A tryptophan, the only one in the sequence, sits on a strand of this target, an HTR-like protein from Natrialbaceae. Nearby lie other aromatic side chains and an arginine-rich helix.

Target sequence: MTNHAINFQSVVDEIRETGRTDGPEPSLVTVDAPDVIDVCRQLFNALESRTDPTTCEFYLHPNNRRVLERRLLADELAVESMPFLERQLWTDVSMPEDVILFMHPDAVTLGGSVIGDHPVGVGRIRDD

Starting minibinder, 80 residues: GIETYLIVYYKDREHLERILAEYPNVSYEDSDEPEPMKTLENVKGAVRVTAKYPKDLRDLRLELLEDEEFMPFFNREEVQ

A model of the two together, with the target as the first chain:
Amino acid sequence: MTNHAINFQSVVDEIRETGRTDGPEPSLVTVDAPDVIDVCRQLFNALESRTDPTTCEFYLHPNNRRVLERRLLADELAVESMPFLERQLWTDVSMPEDVILFMHPDAVTLGGSVIGDHPVGVGRIRDD
Amino acid sequence: GIETYLIVYYKDREHLERILAEYPNVSYEDSDEPEPMKTLENVKGAVRVTAKYPKDLRDLRLELLEDEEFMPFFNREEVQ
Repeated sequence: MTNHAINFQSVVDEIRETGRTDGPEPSLVTVDAPDVIDVCRQLFNALESRTDPTTCEFYLHPNNRRVLERRLLADELAVESMPFLERQLWTDVSMPEDVILFMHPDAVTLGGSVIGDHPVGVGRIRDD
Repeated sequence: GIETYLIVYYKDREHLERILAEYPNVSYEDSDEPEPMKTLENVKGAVRVTAKYPKDLRDLRLELLEDEEFMPFFNREEVQ
């Protein structure tokens, strides 16, 4: 049995398309921030009202993971102030560099087609 | 107890070995752990790295994160 490669550009595109059709309490949340850590923090906090965020994991471009990990290792005390980064940081080169996803792993497998059962966070790194 | 280690995916084994030689307190072995996602273009292989002291793994991890030819993953596992 072989696993199919996931294309995260396609996952992001599908999430953006389907998330707009949800009812008054959408299962898709979006955040914007200029800093990778702030995007991750806002995603974690935003999903707390929708689900148990400790069941969710981050999915991001390798370059953004390098930024996160270097900052965490450089500040030995930052971990206690950033418990949201105790989540797994999965990386894939197909992820747009300005996007971070925060969602349950099952949502990744189905390309976001199960948004209704698993709320999804889409973060955008915007330098404005 | 708890054992900590790195899984390092690489593009160039010789380059990785030159870096690892700078760390006398680390040990490494080939790893067949599949890349969970496509973390690098053209991954050639992976190694599992352990160290005598936690600082050695931290310093190695920082050095590897500076270089786009590598992607280190930090893991922990329960050892009986």

Every structure and outcome here is computed, and nothing has been measured in a lab. Each candidate makes substitutions in the binder, starting from the best design so far, and is compared with that design. Substitutions carry forward only where stated.

## Candidate 1

What does Leu65Trp do in the binder's second helix, given a starting design with no reliable pose or assignable contacts?

Predicted binding is reduced. The pose remains uncertain, so contacts cannot explain the drop.

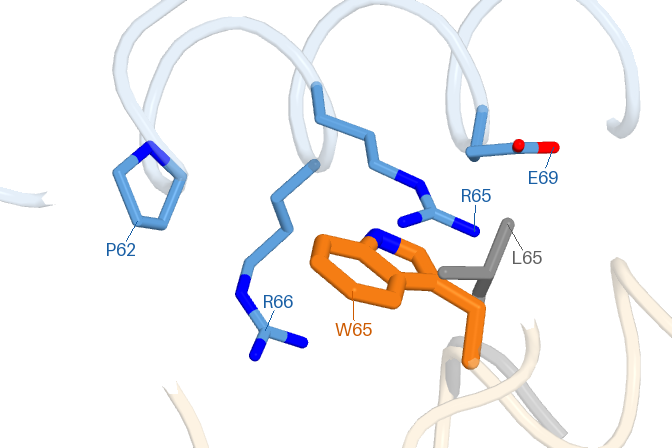
Leu65Trp near target Pro62, Arg65, Arg66 and Glu69, with the old binder overlaid on the new pose (old side chain gray, new orange, target blue). Only one of the repeated predictions is pictured each time, with dashes for its possible hydrogen bonds; a bond that most other predictions lack is treated as absent in the text.

## Candidate 2

With contacts still undefined, how does Leu40Tyr/Phe70Trp fare in a loop and the fourth strand?

It reduces predicted binding. The larger aromatic side chains leave the binder without a settled placement.

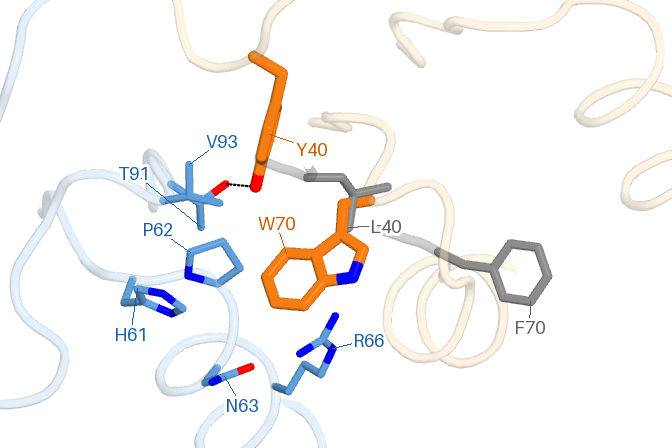
Leu40Tyr/Phe70Trp near target Pro62, Arg66, Thr91 and Val93.

## Candidate 3

What follows from Glu22Lys/Met37Phe, in the first helix and a loop, where neither old residue has an established partner?

Predicted binding is greatly improved, and both substitutions carry forward. A defined pose appears, with binder Phe37 against target Phe8, Tyr59, Trp90 and Asp92, while Lys22 makes no lasting contact. A rigid ring plausibly suits this aromatic patch better than flexible methionine, though neither substitution is tested alone.

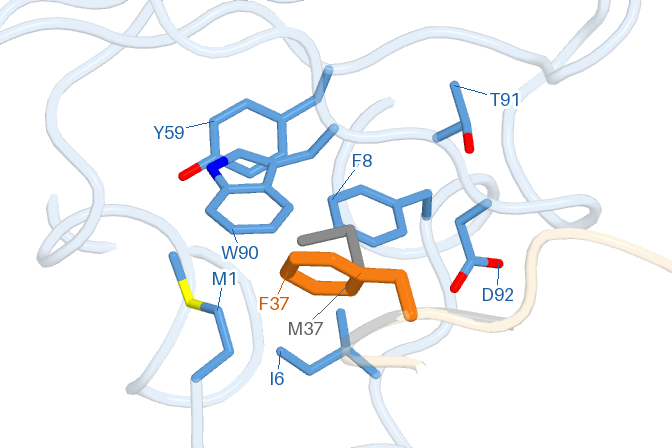
Met37Phe near target Phe8, Tyr59, Trp90 and Asp92.

## Candidate 4

Binder loop residue Glu68 hydrogen-bonds through its backbone to target Arg66. What does shortening it with Glu68Asp do?

Predicted binding is sharply reduced, and the pose becomes uncertain. The charge is the same, so aspartate may instead favor a different loop shape.

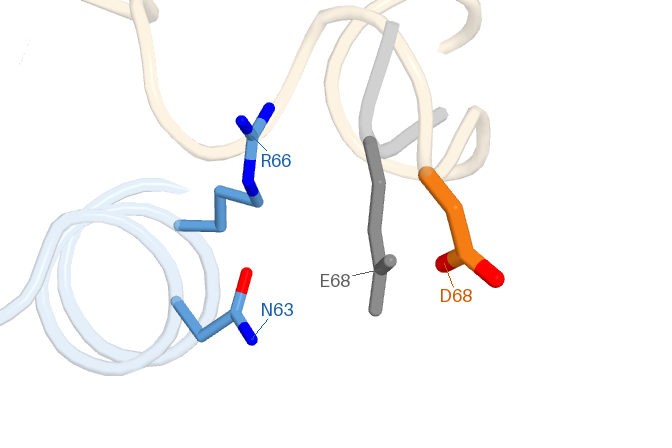
Glu68Asp overlaid on the earlier pose, near target Asn63 and Arg66.

## Candidate 5

Arg58, in the binder's second helix, hydrogen-bonds to the backbone of target Leu73, while Glu68's backbone meets target Arg66. What about Arg58Tyr/Glu68Gln?

The pair greatly reduces predicted binding. No dependable pose remains, and disturbing either bond could be responsible.

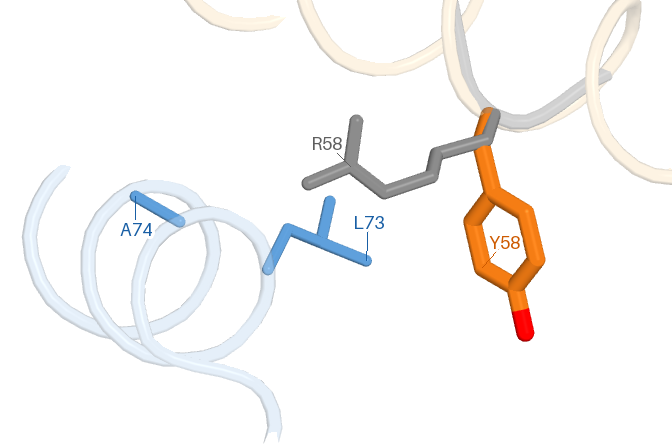
Arg58Tyr overlaid on the earlier pose, near target Leu73 and Ala74.

## Candidate 6

In the binder's loop, Phe37 occupies the aromatic patch and Leu40 grazes target Arg66 and Val93. How does Phe37Glu/Leu40Trp fare?

Predicted binding is strongly reduced, with no clear placement. A carboxylate probably sits poorly among the target's rings and beside its Asp92, although the added tryptophan may contribute.

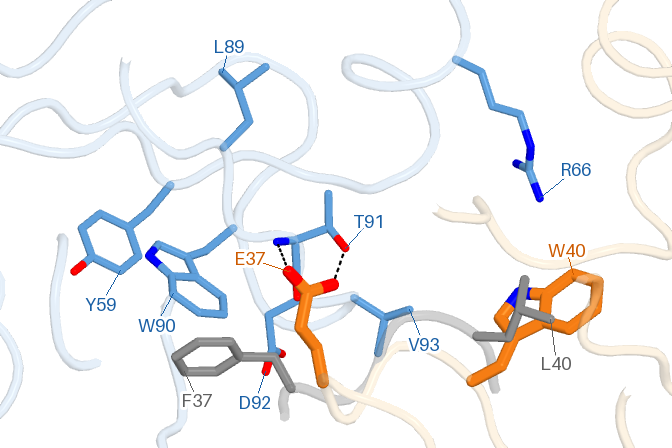
Phe37Glu/Leu40Trp near target Tyr59, Arg66, Trp90 and Asp92.

## Candidate 7

Binder Pro72, in the fourth strand, only brushes target Glu69. Does Pro72Leu matter?

Predicted binding is greatly reduced, and the pose is no longer reliable. So slight a contact hardly explains this; proline may be holding the local backbone in shape.

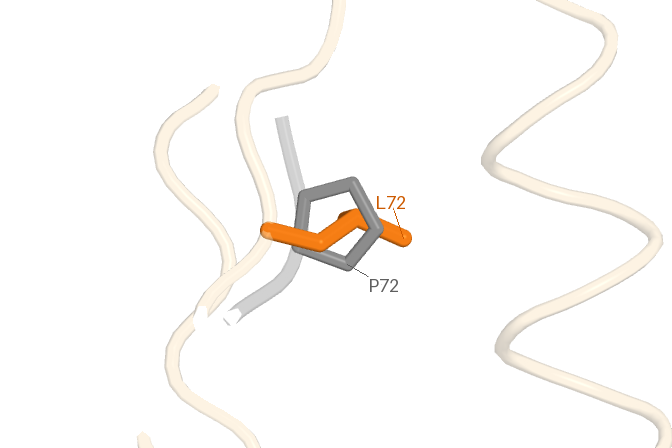
Pro72Leu overlaid on the earlier pose, with no target residue close enough to draw.

## Candidate 8

Binder loop residue Thr39 lightly touches target Pro62, Thr91 and Val93, and helical Leu62 rests on target Leu73. What does Thr39Trp/Leu62Gln do?

It leaves predicted binding much reduced and the placement unresolved. Tryptophan may crowd the loop, or glutamine may spoil a hydrophobic contact.

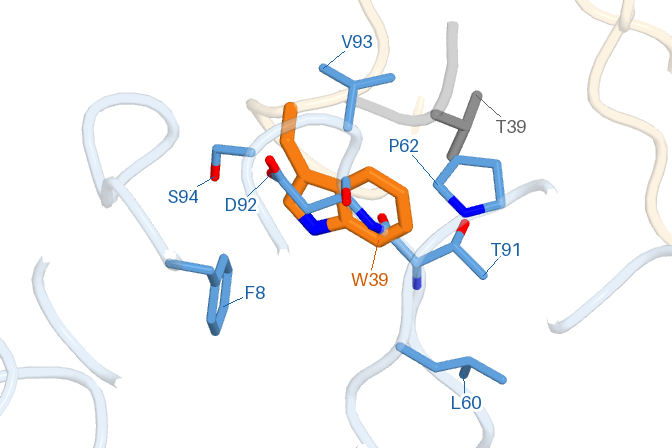
Thr39Trp overlaid on the earlier pose, near target Pro62, Thr91 and Val93.

## Candidate 9

Binder loop residue Tyr23 has no consistent partner, while helical Arg61 forms a salt bridge with target Glu69 and leans on target Leu73. What comes of Tyr23His/Arg61His?

Predicted binding is improved, and both are kept. His23 has no steady partner either, and His61 retains only the Leu73 contact. Hydrogen bonds from binder Arg58 and the Asp67 backbone also disappear, so the contacts do not explain the gain.

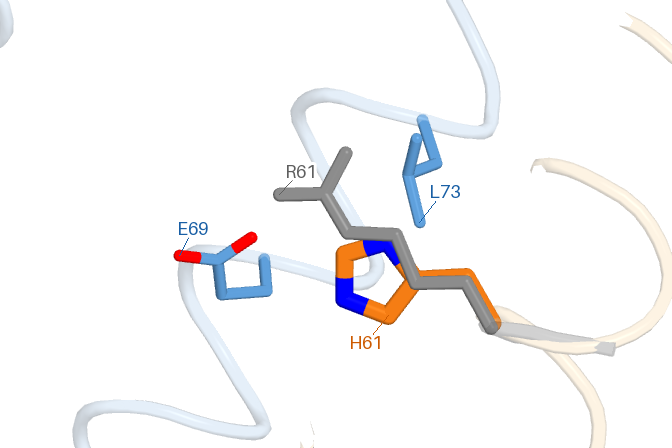
Arg61His near target Glu69 and Leu73.

## Candidate 10

Binder Phe74, in the fourth strand, makes no sustained target contact. What is the effect of Phe74Leu?

It improves predicted binding and carries forward. Leu74 also lacks a regular partner, but binder Arg58 regains its bond to the target Leu73 backbone, suggesting an indirect adjustment in packing.

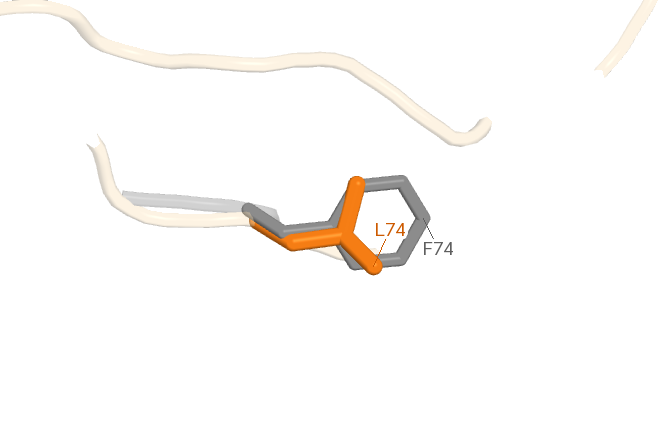
Phe74Leu, with no target residue close enough to draw.

## Candidate 11

Binder loop residue Lys38 lies against target Val93, its backbone bonding to target Asp92 and Val93. Helical Glu66 forms a salt bridge with target Arg70. How does Lys38Gly/Glu66Trp fare?

Predicted binding is heavily reduced, and no trustworthy pose emerges. Glycine may loosen the loop, while tryptophan cannot supply the charge pairing.

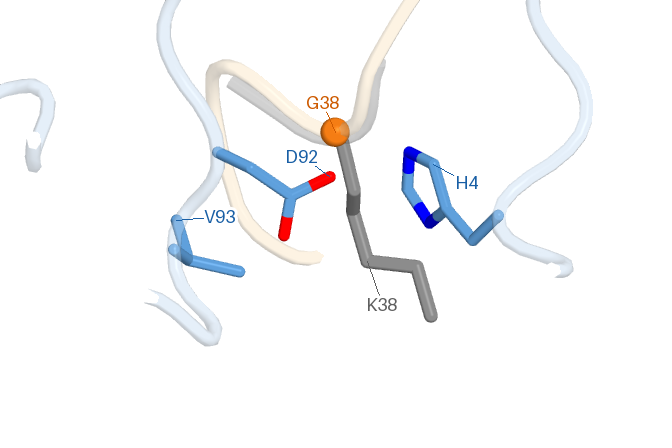
Lys38Gly near target His4, Asp92 and Val93.

## Candidate 12

Binder Thr39 now rests on target Thr91, while Asn75 in the fourth strand has no stable contact. What does Thr39Val/Asn75Gln bring?

Improved predicted binding, so both stay. Val39 keeps the Thr91 contact, and Gln75 gains none. Replacing a hydroxyl with a methyl in the same branched shape may help packing, though the two effects are not separated.

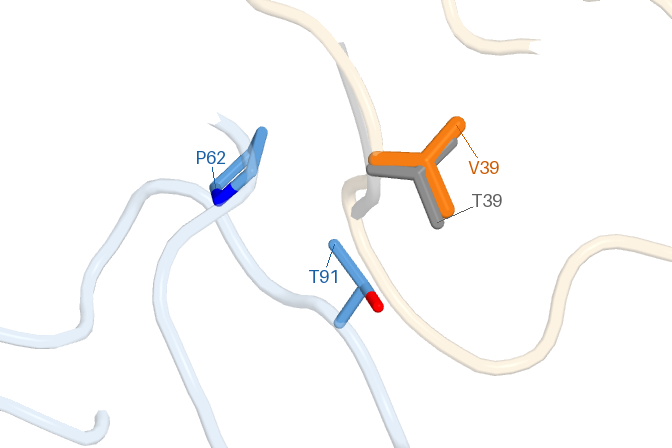
Thr39Val near target Pro62 and Thr91.

## Candidate 13

Binder Glu66 pairs with target Arg70, and the Phe70 backbone bonds to target Arg66. What happens with Glu66Met/Phe70Asp?

Predicted binding is greatly reduced, and the placement turns uncertain. Losing the salt bridge is a plausible cause, as is aspartate's poor fit to strands.

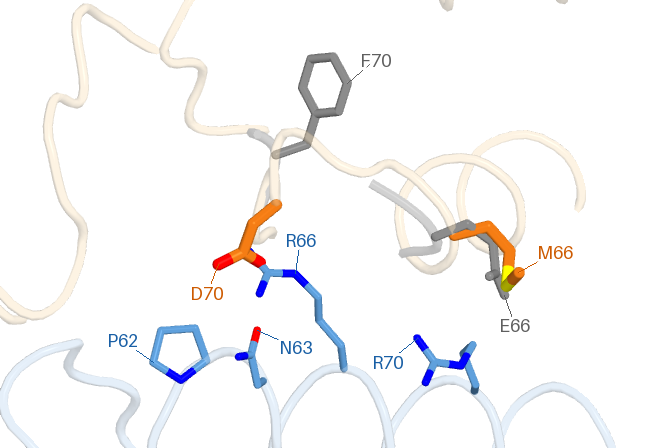
Glu66Met/Phe70Asp overlaid on the earlier pose, near target Arg66 and Arg70.

## Candidate 14

What does Phe70Val do alone, at a position whose backbone bonds to target Arg66?

Predicted binding is essentially unchanged, and Phe70 stays. Val70 keeps that bond, suggesting the ring is dispensable. Another backbone bond to target Arg66 shifts from binder Glu68 to Asp67.

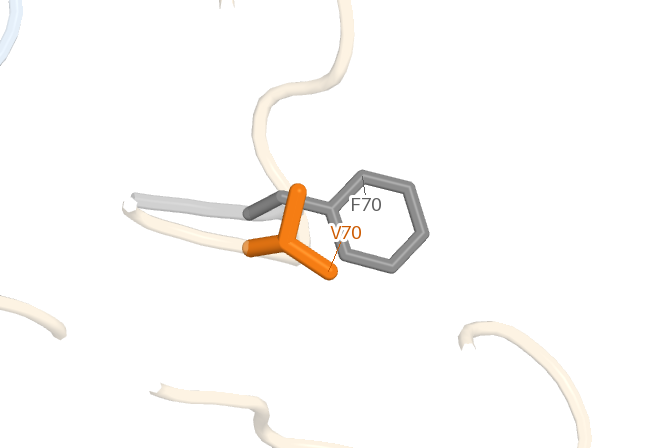
Phe70Val, with no target residue close enough to draw.

## Candidate 15

Binder Lys38 engages target Asp92 and Val93, and Val39 touches target Thr91. How does the loop respond to Lys38Asn/Val39Ser?

Predicted binding is sharply reduced. The backbone bonds survive and Ser39 still meets Thr91, but packing is lost between position 38 and Val93, and between binder Phe73 and Thr91. Small polar side chains probably offer too little nonpolar surface.

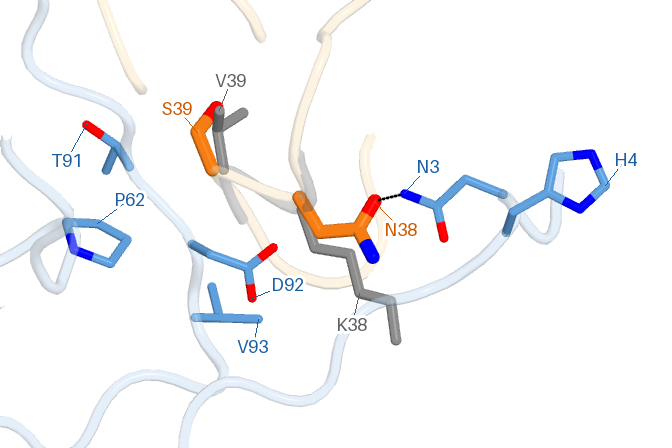
Lys38Asn/Val39Ser near target Thr91, Asp92 and Val93.

## Candidate 16

Binder Lys38 lies along target Val93, and strand residue Phe73 against target Arg65 and Thr91. What about Lys38Tyr/Phe73Ile?

This pair reduces predicted binding. Tyr38 keeps the backbone bonds but trades Val93 packing for target Met1 and His4. Ile73 reaches only Arg65, which binder Met71 no longer touches. The new contacts apparently fail to offset the losses.

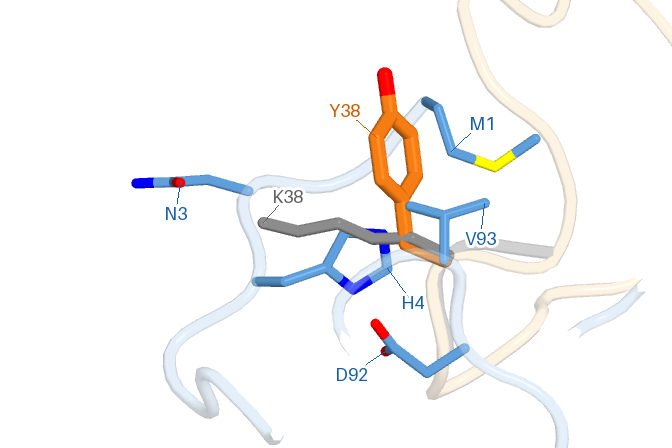
Lys38Tyr near target Met1, His4, Asp92 and Val93.

## Candidate 17

Binder Arg58 and His61 both meet target Leu73, by hydrogen bonding and packing respectively. What does Arg58Lys/His61Arg do?

Predicted binding is greatly reduced, leaving no dependable pose. Arg61 is compatible with a defined pose in an earlier design, so suspicion falls on the shorter Lys58, without proof.

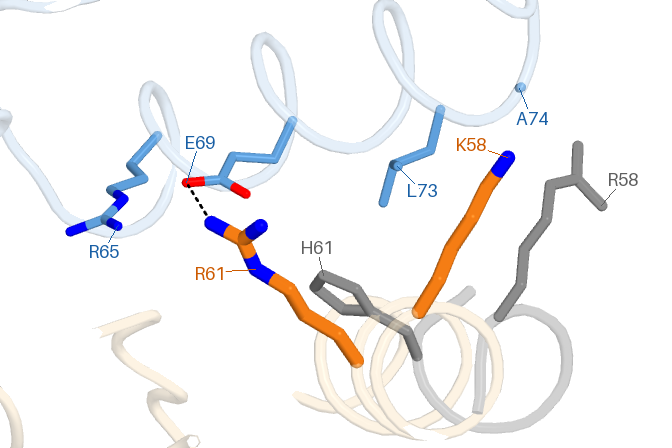
Arg58Lys/His61Arg near target Arg65, Glu69, Leu73 and Ala74.

## Candidate 18

In the binder's fourth strand, Phe70's backbone bonds to target Arg66, and Met71 nestles among target Pro62, Arg65 and Arg66. How does Phe70Val/Met71Leu fare?

Predicted binding is reduced. Leu71 misses Arg65, binder Phe73 leaves target Thr91, and binder Glu68 loses its backbone bond. Since Phe70Val alone is about neutral, branched leucine probably fits less well than the longer, flexible methionine.

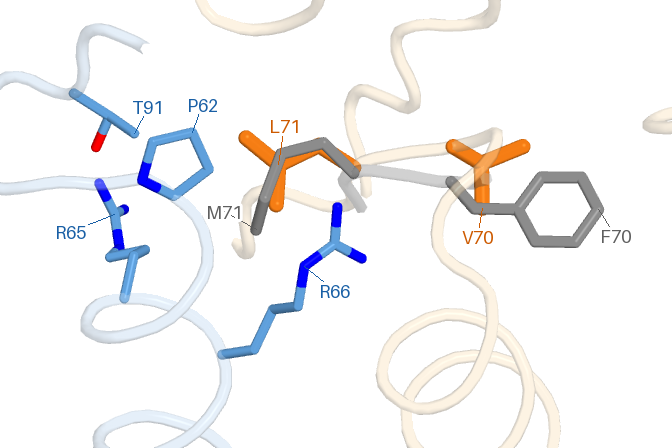
Phe70Val/Met71Leu near target Pro62, Arg65, Arg66 and Thr91.

## Candidate 19

With binder Phe37 in the aromatic patch and Glu66 paired with target Arg70, what follows from Phe37Ile/Glu66Tyr?

Predicted binding is strongly reduced. Ile37 touches target Trp90, Thr91 and Asp92 but misses Phe8 and Tyr59. Tyr66 rests on Arg70 without a salt bridge, and binder Phe73 loses Thr91. Either the missing ring or the missing charge could account for the drop.

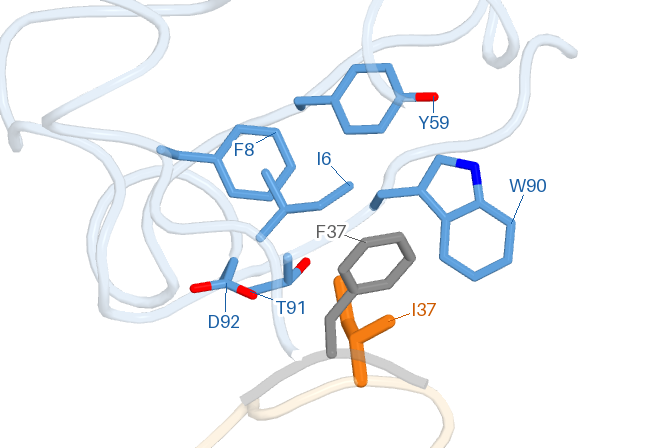
Phe37Ile near target Phe8, Tyr59, Trp90 and Asp92.

## The best design

Candidate 12 is best overall, with a confidently modelled interface and predicted binding greatly improved over the start. It carries Glu22Lys/Tyr23His/Met37Phe/Thr39Val/Arg61His/Phe74Leu/Asn75Gln.

Final sequence: GIETYLIVYYKDREHLERILAKHPNVSYEDSDEPEPFKVLENVKGAVRVTAKYPKDLRDLHLELLEDEEFMPFLQREEVQ

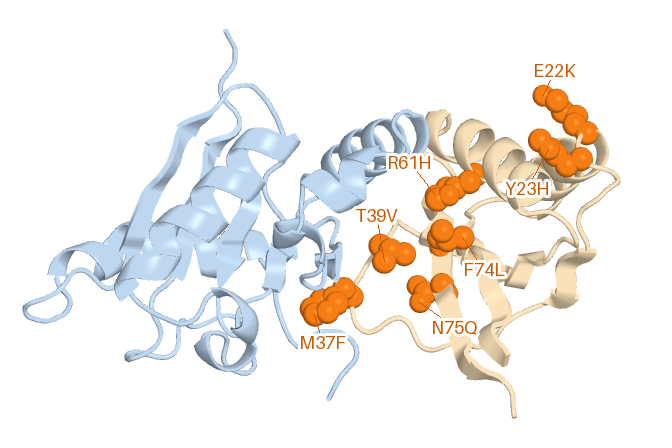
The final complex, with the target pale blue, the binder pale orange and side chains that differ from the start as orange spheres.

## What this target wants

In the binder's loop, the predictions favor phenylalanine at 37, facing target Phe8, Tyr59 and Trp90. Beside it, they favor the long side chain of Lys38 on target Val93, backbone bonds to target Asp92 and Val93, and compact Val39 on target Thr91.

Along the target's helix, they favor binder Arg58, His61 and Leu62 around target Leu73, leucine at 65, and acidic Glu66 opposite target Arg70. The backbones of binder Glu68 and Phe70 hold target Arg66, with valine also tolerated at 70. Flexible Met71 and aromatic Phe73 cover target Arg65 and its neighbors.

The predictions disfavor Glu68Asp and Pro72Leu, however modest they look. On the less certain evidence of paired substitutions, they also argue against removing the ring at 37 or the charge at 66, shrinking 38, and placing either a very bulky or a small polar residue at 39.